Side-chain replacements in a minibinder modelled against a Bet v I/major latex protein domain

The target was a Bet v I/major latex protein domain-containing protein from a legume of the 50 kb inversion clade, and the sequence used may represent a single domain. The site spanned a long helix near its C-terminus and the neighboring strands and loops.

Target sequence: MGEESKAKWEGKFIVELAENSAEQVWPYIEDFCNIHKLIPLNICYKLEGMQGQPGLIRYCANTIKGDDADTETTIMNWAKEKLLSIDHVQRCLSYEIGENNMGFKSYVATMKVVAFNEDAEVGGCKIEWGFVSDPVEGWILQDLNSFIHSNLQVMAKNIEAACSEAT

Starting 78-residue minibinder: MKNFDLKEEFGLDEEELSGYTPKGLYNLFLIVNFDKIQESGIDADELEDKFQELYDEGISVKELFDKMEEILDEKIEQ

The predicted pose of the binder on its target:
Amino acid sequence: MGEESKAKWEGKFIVELAENSAEQVWPYIEDFCNIHKLIPLNICYKLEGMQGQPGLIRYCANTIKGDDADTETTIMNWAKEKLLSIDHVQRCLSYEIGENNMGFKSYVATMKVVAFNEDAEVGGCKIEWGFVSDPVEGWILQDLNSFIHSNLQVMAKNIEAACSEAT
Amino acid sequence: MKNFDLKEEFGLDEEELSGYTPKGLYNLFLIVNFDKIQESGIDADELEDKFQELYDEGISVKELFDKMEEILDEKIEQ
């Protein structure tokens, strides 16, 4: 008799960027080691691998710097995340969370930028954030859903702002 | 990051939020208050401990977030 396996958690969240084309948006998603410019974390840098290639690992962390020289920087959340695949034509990448302090055990995400209309002349796109994960330690699925949903909303607003500044 | 209205920005209401675990609520609090937390310089363990203490009082999510934001505001004003 084999060992009983836990059910996987799955979800897919979508946000629309009505004024920005997929061509405008994809470069922000594709820039793997700069995710801190898009979501609320302050540390992101390359640990290993080459930009744009599977095997690239980013270190992501949220830290709080003390307000004087005698107060230590403290680390709240951190994760090492590995790029598994990237396709610039389909505007899709996937990554996994490895070592982390958040309780993730077997989390794989897919990020995709999809034009509203395959004809690039019509603006607007959506960002899709899908995941498949073992249950996160100490969480229920609703916690993960809210976490992904919240980060995706912040990401979209930051991308929209960045696109506006570039014009 | 700017402060967010949980209902407007994320489509979450008090009934939905009342079903969250303390960890889930804490992670959401960190997202919504990212800039204020950074500005406060509060110790990360202290922040989590205070959040858990208030959560354990059984107050509403709105009151929990409001009280935590007051704690951050006081640190900033120091």
């Amino acid at each position: 008799m084999g060992e009983e396996s836990k059910a996987k958690w799955e979800g897919k969240f979508i946000v629309e960027l009505a004024e920005n084309s997929a061509e405008q948006v994809w470069p922000y998603i594709e820039d793997f080691c700069n995710i801190h410019k898009l979501i609320p974390l302050n540390i992101c840098y390359k640990l290993e691998g080459m930009q744009g290639q599977p095997g690239l690992i980013r270190y992501c962390a949220n830290t709080i710097k003390g307000d004087d020289a005698d107060t230590e920087t403290t680390i709240m959340n951190w994760a090492k995340e590995k790029l598994l695949s990237i396709d610039h034509v389909q505007r899709c990448l996937s990554y996994e969370i490895g070592e982390n302090n958040m309780g993730f055990k077997s989390y794989v995400a897919t990020m995709k930028v999809v034009a509203f209309n395959e004809d690039a002349e019509v603006g607007g796109c959506k960002i899709e954030w899908g995941f498949v994960s073992d249950p996160v330690e100490g969480w229920i699925l609703q916690d993960l859903n809210s976490f992904i949903h919240s980060n995706l909303q912040v990401m979209a607003k930051n991308i929209e702002a960045a696109c506006s500044e570039a014009t | 990051m700017k402060n967010f209205d949980l209902k407007e920005e994320f489509g979450l209401d008090e009934e939905e939020l009342s079903g969250y675990t303390p960890k889930g609520l804490y992670n959401l609090f960190l997202i919504v208050n990212f800039d204020k937390i950074q500005e406060s310089g509060i110790d990360a363990d202290e922040l989590e401990d205070k959040f858990q203490e208030l959560y354990d009082e059984g107050i509403s999510v709105k009151e929990l977030f409001d009280k935590m934001e007051e704690i951050l505001d006081e640190k900033i004003e120091q």

All structures and outcomes here were computed predictions, and none was measured in a laboratory. Each candidate was made from, and compared with, the best design up to that point, called the parent.

Candidate 1 carried Phe10→Trp in the binder's first helix, where the phenylalanine rested against Ser150, Gln153 and Val154 of the target helix. It underperformed in silico by a wide margin. Tryptophan met the same residues, while binder Ala44 lost its packing against target Thr74. The larger ring may have disturbed the binder's seating without reaching any new partner.

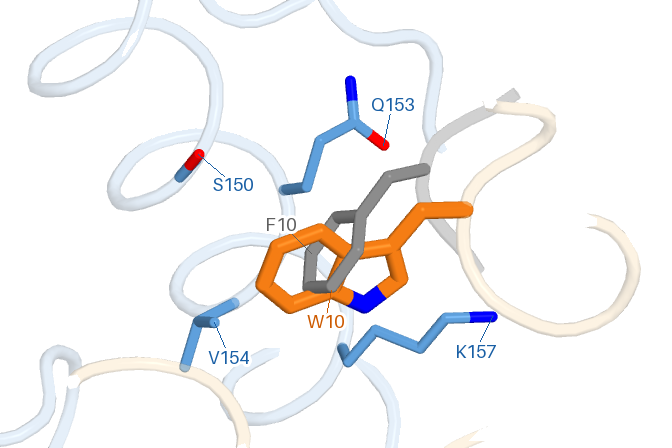
Phe10→Trp near target Ser150, Gln153, Val154 and Lys157, with the old binder overlaid on the new pose (old side chain gray, new orange, target residues blue). Throughout, dashed lines are the polar contacts of just the one model drawn; only those that persist from model to model count as bonds in the text.

Candidate 2 introduced Asp43→Ile at a binder loop residue that only grazed target Thr74. The replacement was predicted to be strongly deleterious. Isoleucine brushed target Ile64, Gly66 and Asp67, and the adjacent binder Ala44 lost its backbone hydrogen bond to Thr74. A branched, nonpolar side chain may have distorted the loop that positioned this bond.

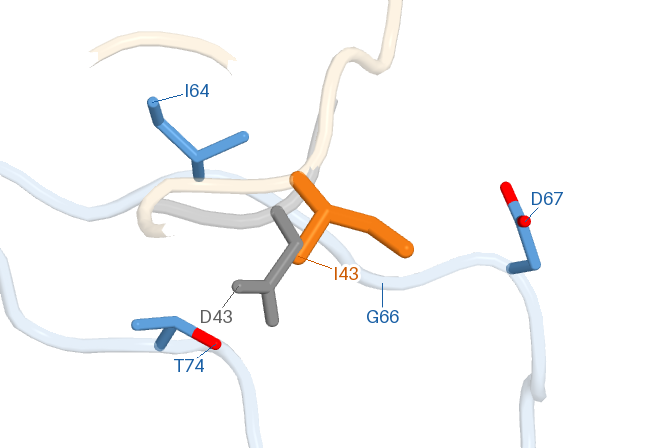
Asp43→Ile with target Ile64, Gly66, Asp67 and Thr74.

In candidate 3, Lys23→His changed a residue of the binder's third helix that lay against target Trp139. The predicted effect was neutral, and the parent was retained. Histidine hydrogen-bonded to Trp139 and contacted both it and target Asp143, but binder Tyr20 lost contact with target Gln142. The gains and the loss may have cancelled.

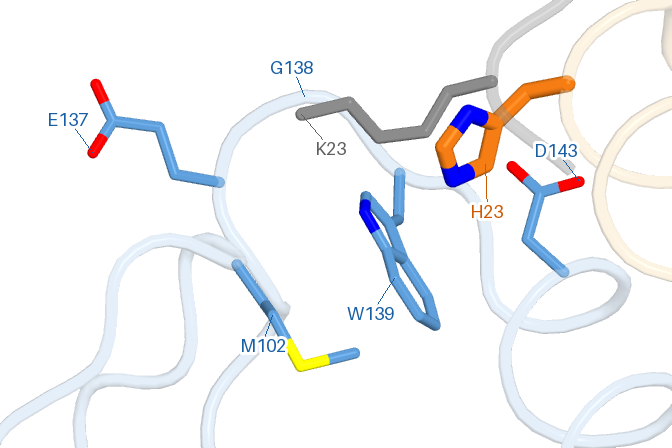
Lys23→His with target Met102, Glu137, Gly138, Trp139 and Asp143.

Candidate 4 carried Leu30→Gln, also in the third helix, where leucine contacted Met76 on a target strand. It outperformed the parent in silico and took its place. Glutamine kept the Met76 contact and added a hydrogen bond to target Asn77. Its methylene groups could evidently stand in for leucine while its amide reached a polar neighbor, which probably explained the gain.

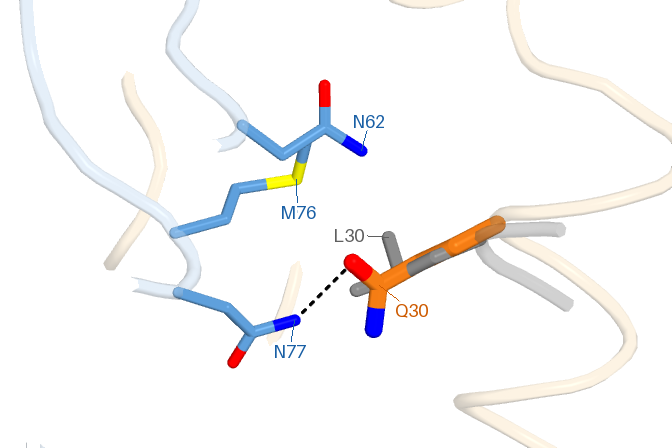
Leu30→Gln with target Asn62, Met76 and Asn77.

Candidate 5 combined Phe4→Leu + Glu9→Lys + Phe34→Trp. In the parent, Phe4 contacted target Val154, Glu9 formed a salt bridge with Lys157, and Phe34 sat against Pro40, Leu41, Asn42 and Asn62. The calculation strongly disfavored the combination, and the pose shifted. Leu4 had no stable partner, Lys9 only skimmed Lys157, and Trp34 lacked the Leu41 contact. Binder Phe10 left target Ser150 and Gln153 for Lys157. Charge repulsion and altered ring sizes were both plausible causes, but no single replacement could be blamed.

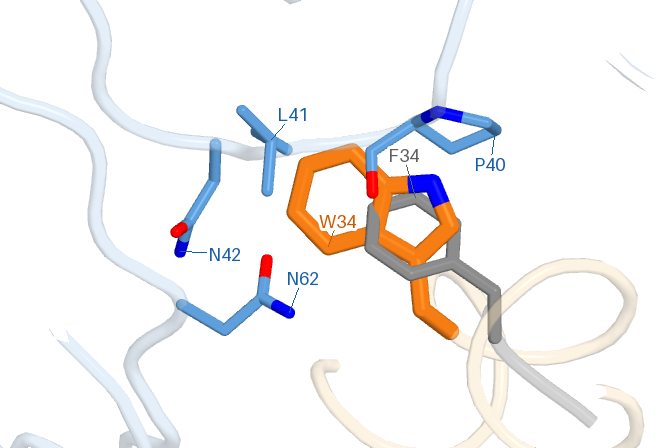
Phe34→Trp with target Pro40, Leu41, Asn42 and Asn62.

Candidate 6 comprised Leu28→Asn + Gln38→Trp + Gly41→Phe. Leu28 had lightly touched target Ser146 and Ser150, Gln38 had hydrogen-bonded to Asn42 and the Thr63 backbone, and Gly41 had lain near the stretch from Ile64 to Asp67. The set was predicted to be highly damaging, and no reliable binding mode emerged. Removing the glutamine amide, crowding the glycine position or making Leu28 polar could each have contributed.

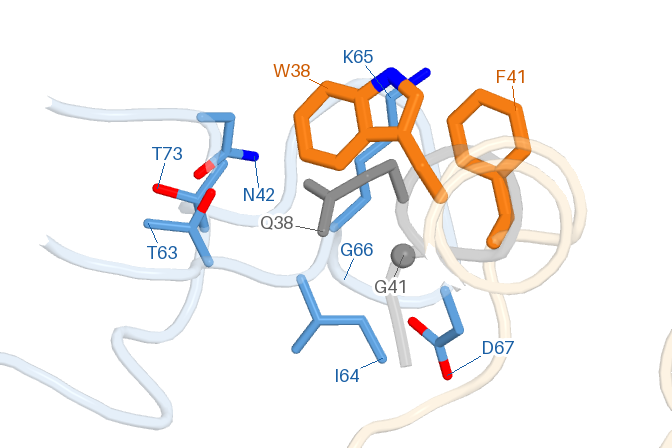
Gln38→Trp and Gly41→Phe with target Asn42, Thr63, Ile64, Lys65, Gly66, Asp67 and Thr73.

Candidate 7 made the replacement Ser40→His in the binder's third helix, where serine had only marginal contact with target Asp67. The predicted effect was sharply negative. The binder could not be placed on the target with confidence, a result that so slight an original contact did not explain.

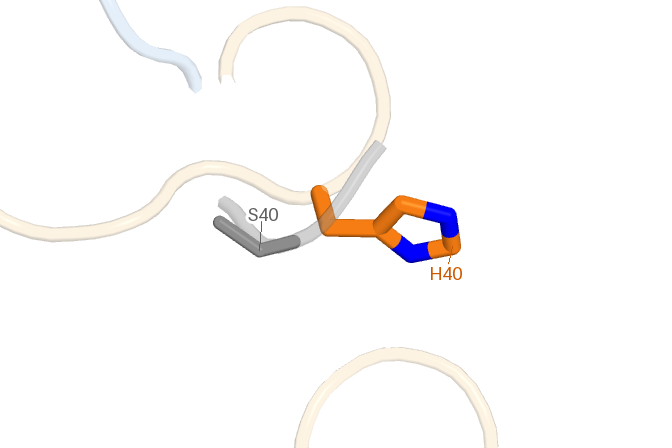
Ser40→His, with no target residue close enough to be drawn.

Candidate 8 carried Tyr26→Phe + Ile31→Leu + Glu48→Met. Tyr26 had grazed target Met76, Ile31 had rested on Pro40, and Glu48 had no consistent target partner. The combination was predicted to be tolerated, and the parent stood. Phe26 settled against Met76, Leu31 added Ser150, Asn151 and Val154 to the Pro40 contact, and Met48 brushed Ile75 and Met76. Broader contact thus did not in itself make a better design.

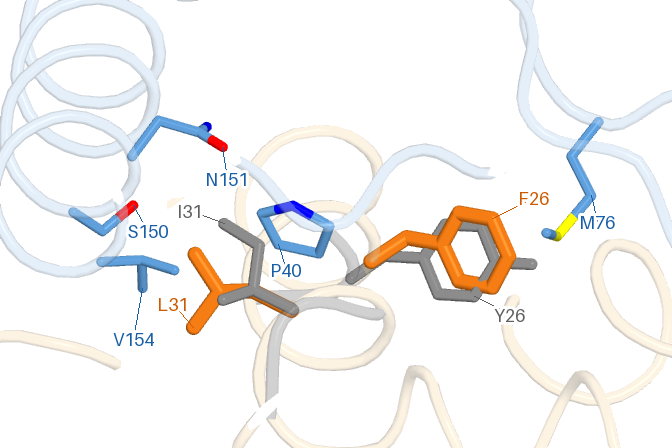
Ile31→Leu and Tyr26→Phe with target Pro40, Met76, Ser150, Asn151 and Val154.

In candidate 9, Leu47→Gln altered a residue of the binder's fourth helix at the fringe of target Ile64 and Met76. It markedly underperformed in silico. Glutamine made no stable target contact, and the binder lost the Glu9 salt bridge to Lys157, the Asn27 contact with Phe147 and the Gln30 contact with Met76. Such scattered losses suggested that leucine helped support the binder's helical arrangement.

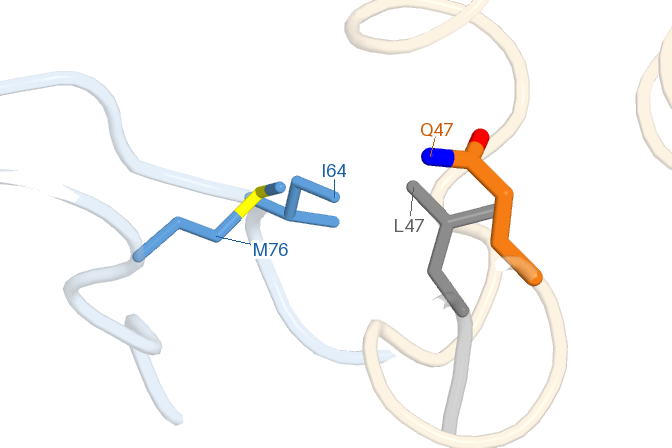
Leu47→Gln with target Ile64 and Met76.

Candidate 10 carried Leu47→Arg, replacing the same leucine beside target Ile64 and Met76. This was predicted to be severely deleterious, and the calculation found no dependable pose. Taken with the glutamine result, it suggested that these nonpolar surroundings accommodated neither an amide nor a charge.

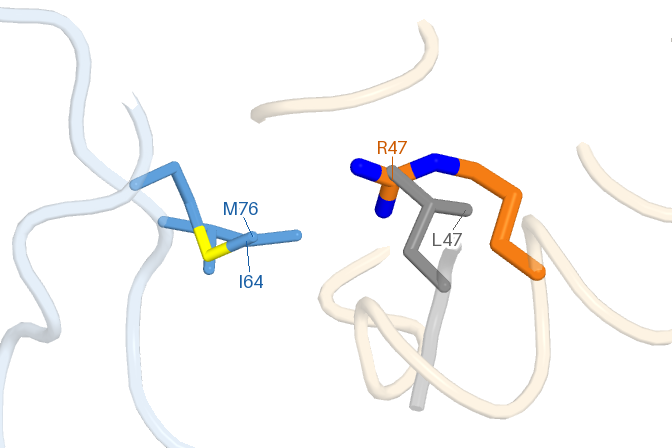
Leu47→Arg with target Ile64 and Met76.

Candidate 11 introduced Asn27→Met in the third helix, where the parent's asparagine contacted target Phe147. The replacement was predicted to be beneficial, and this candidate became the parent. Methionine reached Asn77 and Trp139 as well as Phe147. Binder Thr21 gained contact with Trp139 and a backbone hydrogen bond to Asp143, and Glu9 gained a backbone hydrogen bond to Gln153. A longer, flexible, nonpolar side chain probably fitted the aromatic patch better than a short amide.

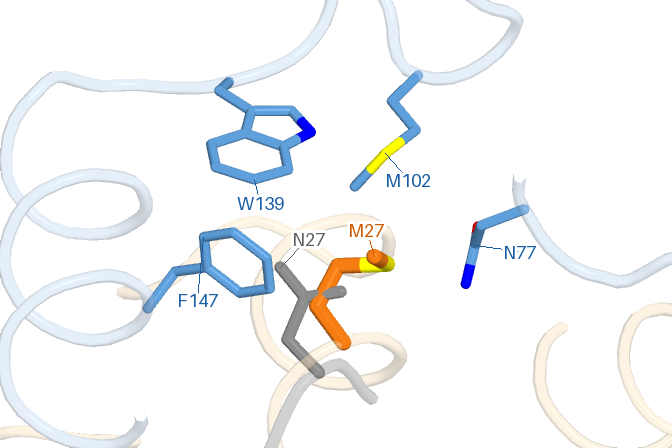
Asn27→Met with target Asn77, Met102, Trp139 and Phe147.

Candidate 12 carried Phe34→Tyr alone, at the binder ring lying against target Pro40, Leu41, Asn42 and Asn62. The calculation neither favored nor disfavored it, so it was not adopted. Tyrosine kept these contacts except for Asn42. Its hydroxyl made no hydrogen bond to the target, and the shared six-membered ring seemed to do the work.

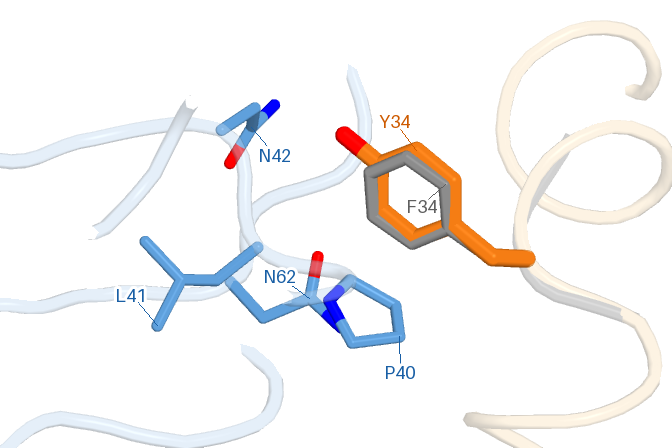
Phe34→Tyr with target Pro40, Leu41, Asn42 and Asn62.

Candidate 13 made the replacement Asp43→Ser, at the loop residue that skimmed target Thr74. It was predicted to be neutral, leaving the parent unchanged. Serine lightly touched Ile64 and Thr74, and the Ala44 backbone bond was not lost as it had been with isoleucine. The position appeared to suit a small polar residue, with or without a charge.

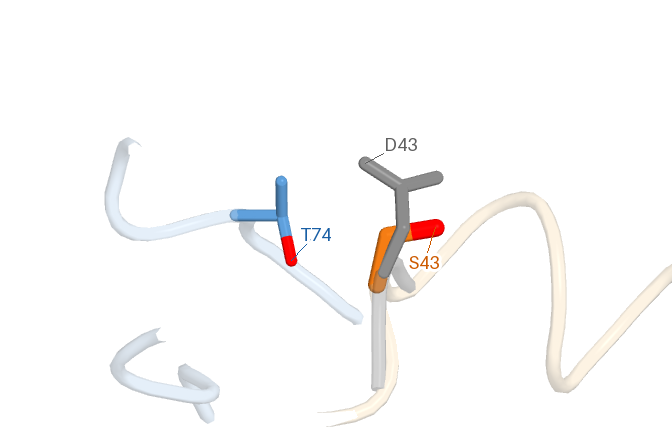
Asp43→Ser with target Thr74.

In candidate 14, Met1→Gln changed the binder's N-terminal residue, which rested on target Pro40. It performed on a par with the parent in silico and was not kept. Glutamine held no stable contact with the target, suggesting that this terminal interaction contributed little.

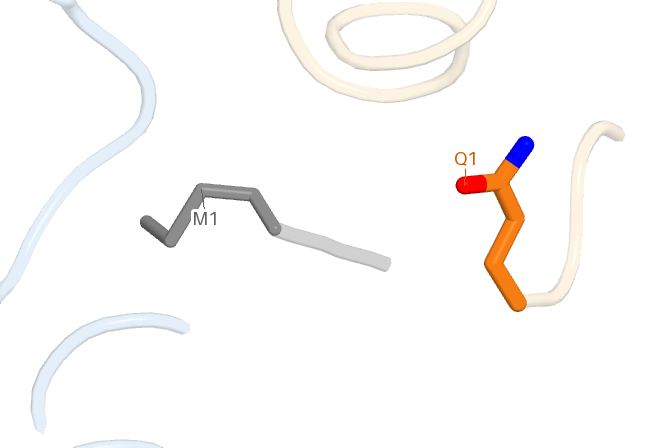
Met1→Gln, with the old binder overlaid on the new pose and no target residue close enough to be drawn.

Candidate 15 combined Gly19→Lys + Tyr20→His + Phe34→Tyr. Gly19 had grazed target Ile140 and Gln142, Tyr20 had lain against Gln142 and Ser146, and Phe34 had contacted Pro40, Leu41, Asn42 and Asn62. The combination was predicted to be advantageous, and all three replacements passed into the new parent. His20 kept the tyrosine's contacts, added Asp143 and hydrogen-bonded to Ser146. Lys19 remained peripheral, Tyr34 again lacked the Asn42 contact, and binder Glu9 lost its backbone bond to Gln153. Since Phe34→Tyr alone had been neutral, the gain probably involved position 19, position 20 or both. A compact polar ring suited this polar stretch of target helix, but His20 was never examined by itself.

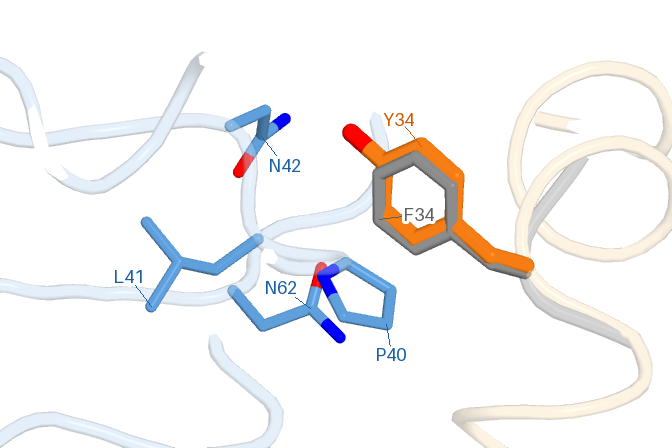
Phe34→Tyr with target Pro40, Leu41, Asn42 and Asn62.

Candidate 16 comprised Lys2→Arg + Leu12→Gln + Tyr26→Phe. Lys2 had no stable target partner, while Leu12 and Tyr26 had marginally touched Ser146 and Met76, respectively. The predicted effect was negligible, and the parent was retained. Gln12 hydrogen-bonded to target Gln142 and Ser146, and binder Glu16 gained a backbone bond to Gln142, whereas Arg2 and Phe26 made no lasting contact. Losses of the Glu9 salt bridge, the Phe4 contact with Val154 and the Phe10 contact with Gln153 may have offset these bonds.

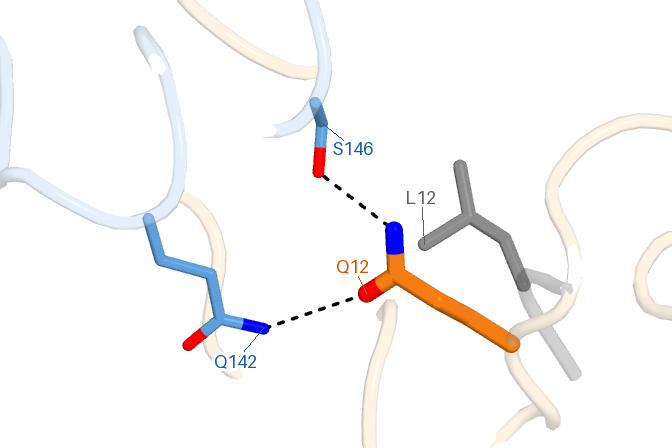
Leu12→Gln with target Gln142 and Ser146.

Candidate 17 carried Glu9→Gln, at the first-helix residue that formed the salt bridge with target Lys157. It was predicted to be tolerated without benefit and was not adopted. Glutamine only brushed Gln153 and Lys157. The salt bridge therefore seemed dispensable, although the effect of reversing the charge, examined only within candidate 5, remained unresolved.

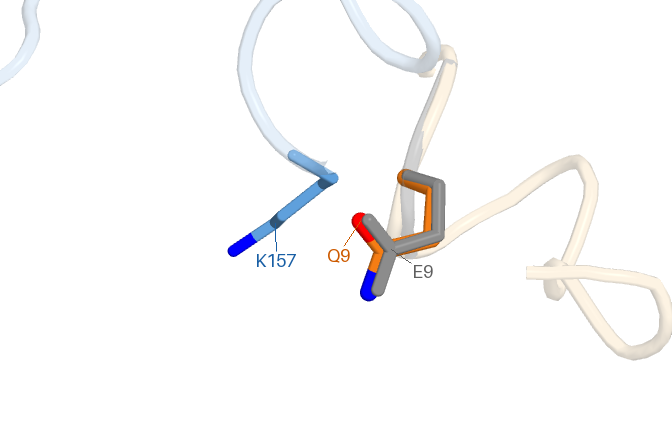
Glu9→Gln with target Lys157.

The best design overall was candidate 15, which carried Gly19→Lys + Tyr20→His + Asn27→Met + Leu30→Gln + Phe34→Tyr relative to the start. It greatly outperformed the starting design in silico, and its interface was predicted with confidence.

Best design: MKNFDLKEEFGLDEEELSKHTPKGLYMLFQIVNYDKIQESGIDADELEDKFQELYDEGISVKELFDKMEEILDEKIEQ

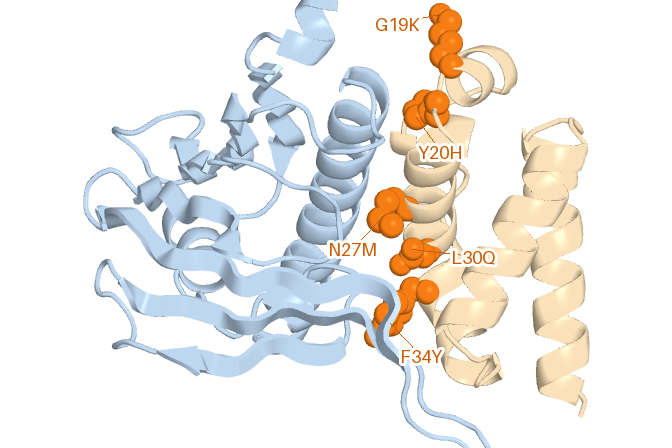
The complete final complex, with the target pale blue, the binder pale orange and the side chains that differ from the start shown as orange spheres.

Taken together, the predictions favored an interface centered on the binder's third helix. The clearest preferences were a flexible nonpolar side chain at position 27, against target Trp139 and Phe147, and a glutamine at position 30, able to lie on Met76 while bonding to Asn77. Position 34 accepted phenylalanine or tyrosine over target Pro40 and Leu41, and position 10 did better with phenylalanine than tryptophan against the target helix. Polar anchors flanked this center in the best model: binder His20 to Ser146, Thr21 to Asp143, Gln38 to Asn42 and Thr63, and the Ala44 backbone to Thr74. Their individual contributions were not isolated, and His20 was favored only in a combination that included Lys19.

The predictions also favored keeping leucine at binder position 47, serine at 40 and a small polar residue at 43, although these scarcely touched the target. They argued against polar or charged residues at 47, histidine at 40, isoleucine at 43 and tryptophan at 10, with weaker evidence, from combinations only, against larger rings at 34, 38 and 41. Positions 1, 9 and 23 each tolerated a polar replacement, and added contacts brought no predicted benefit when others were lost in exchange.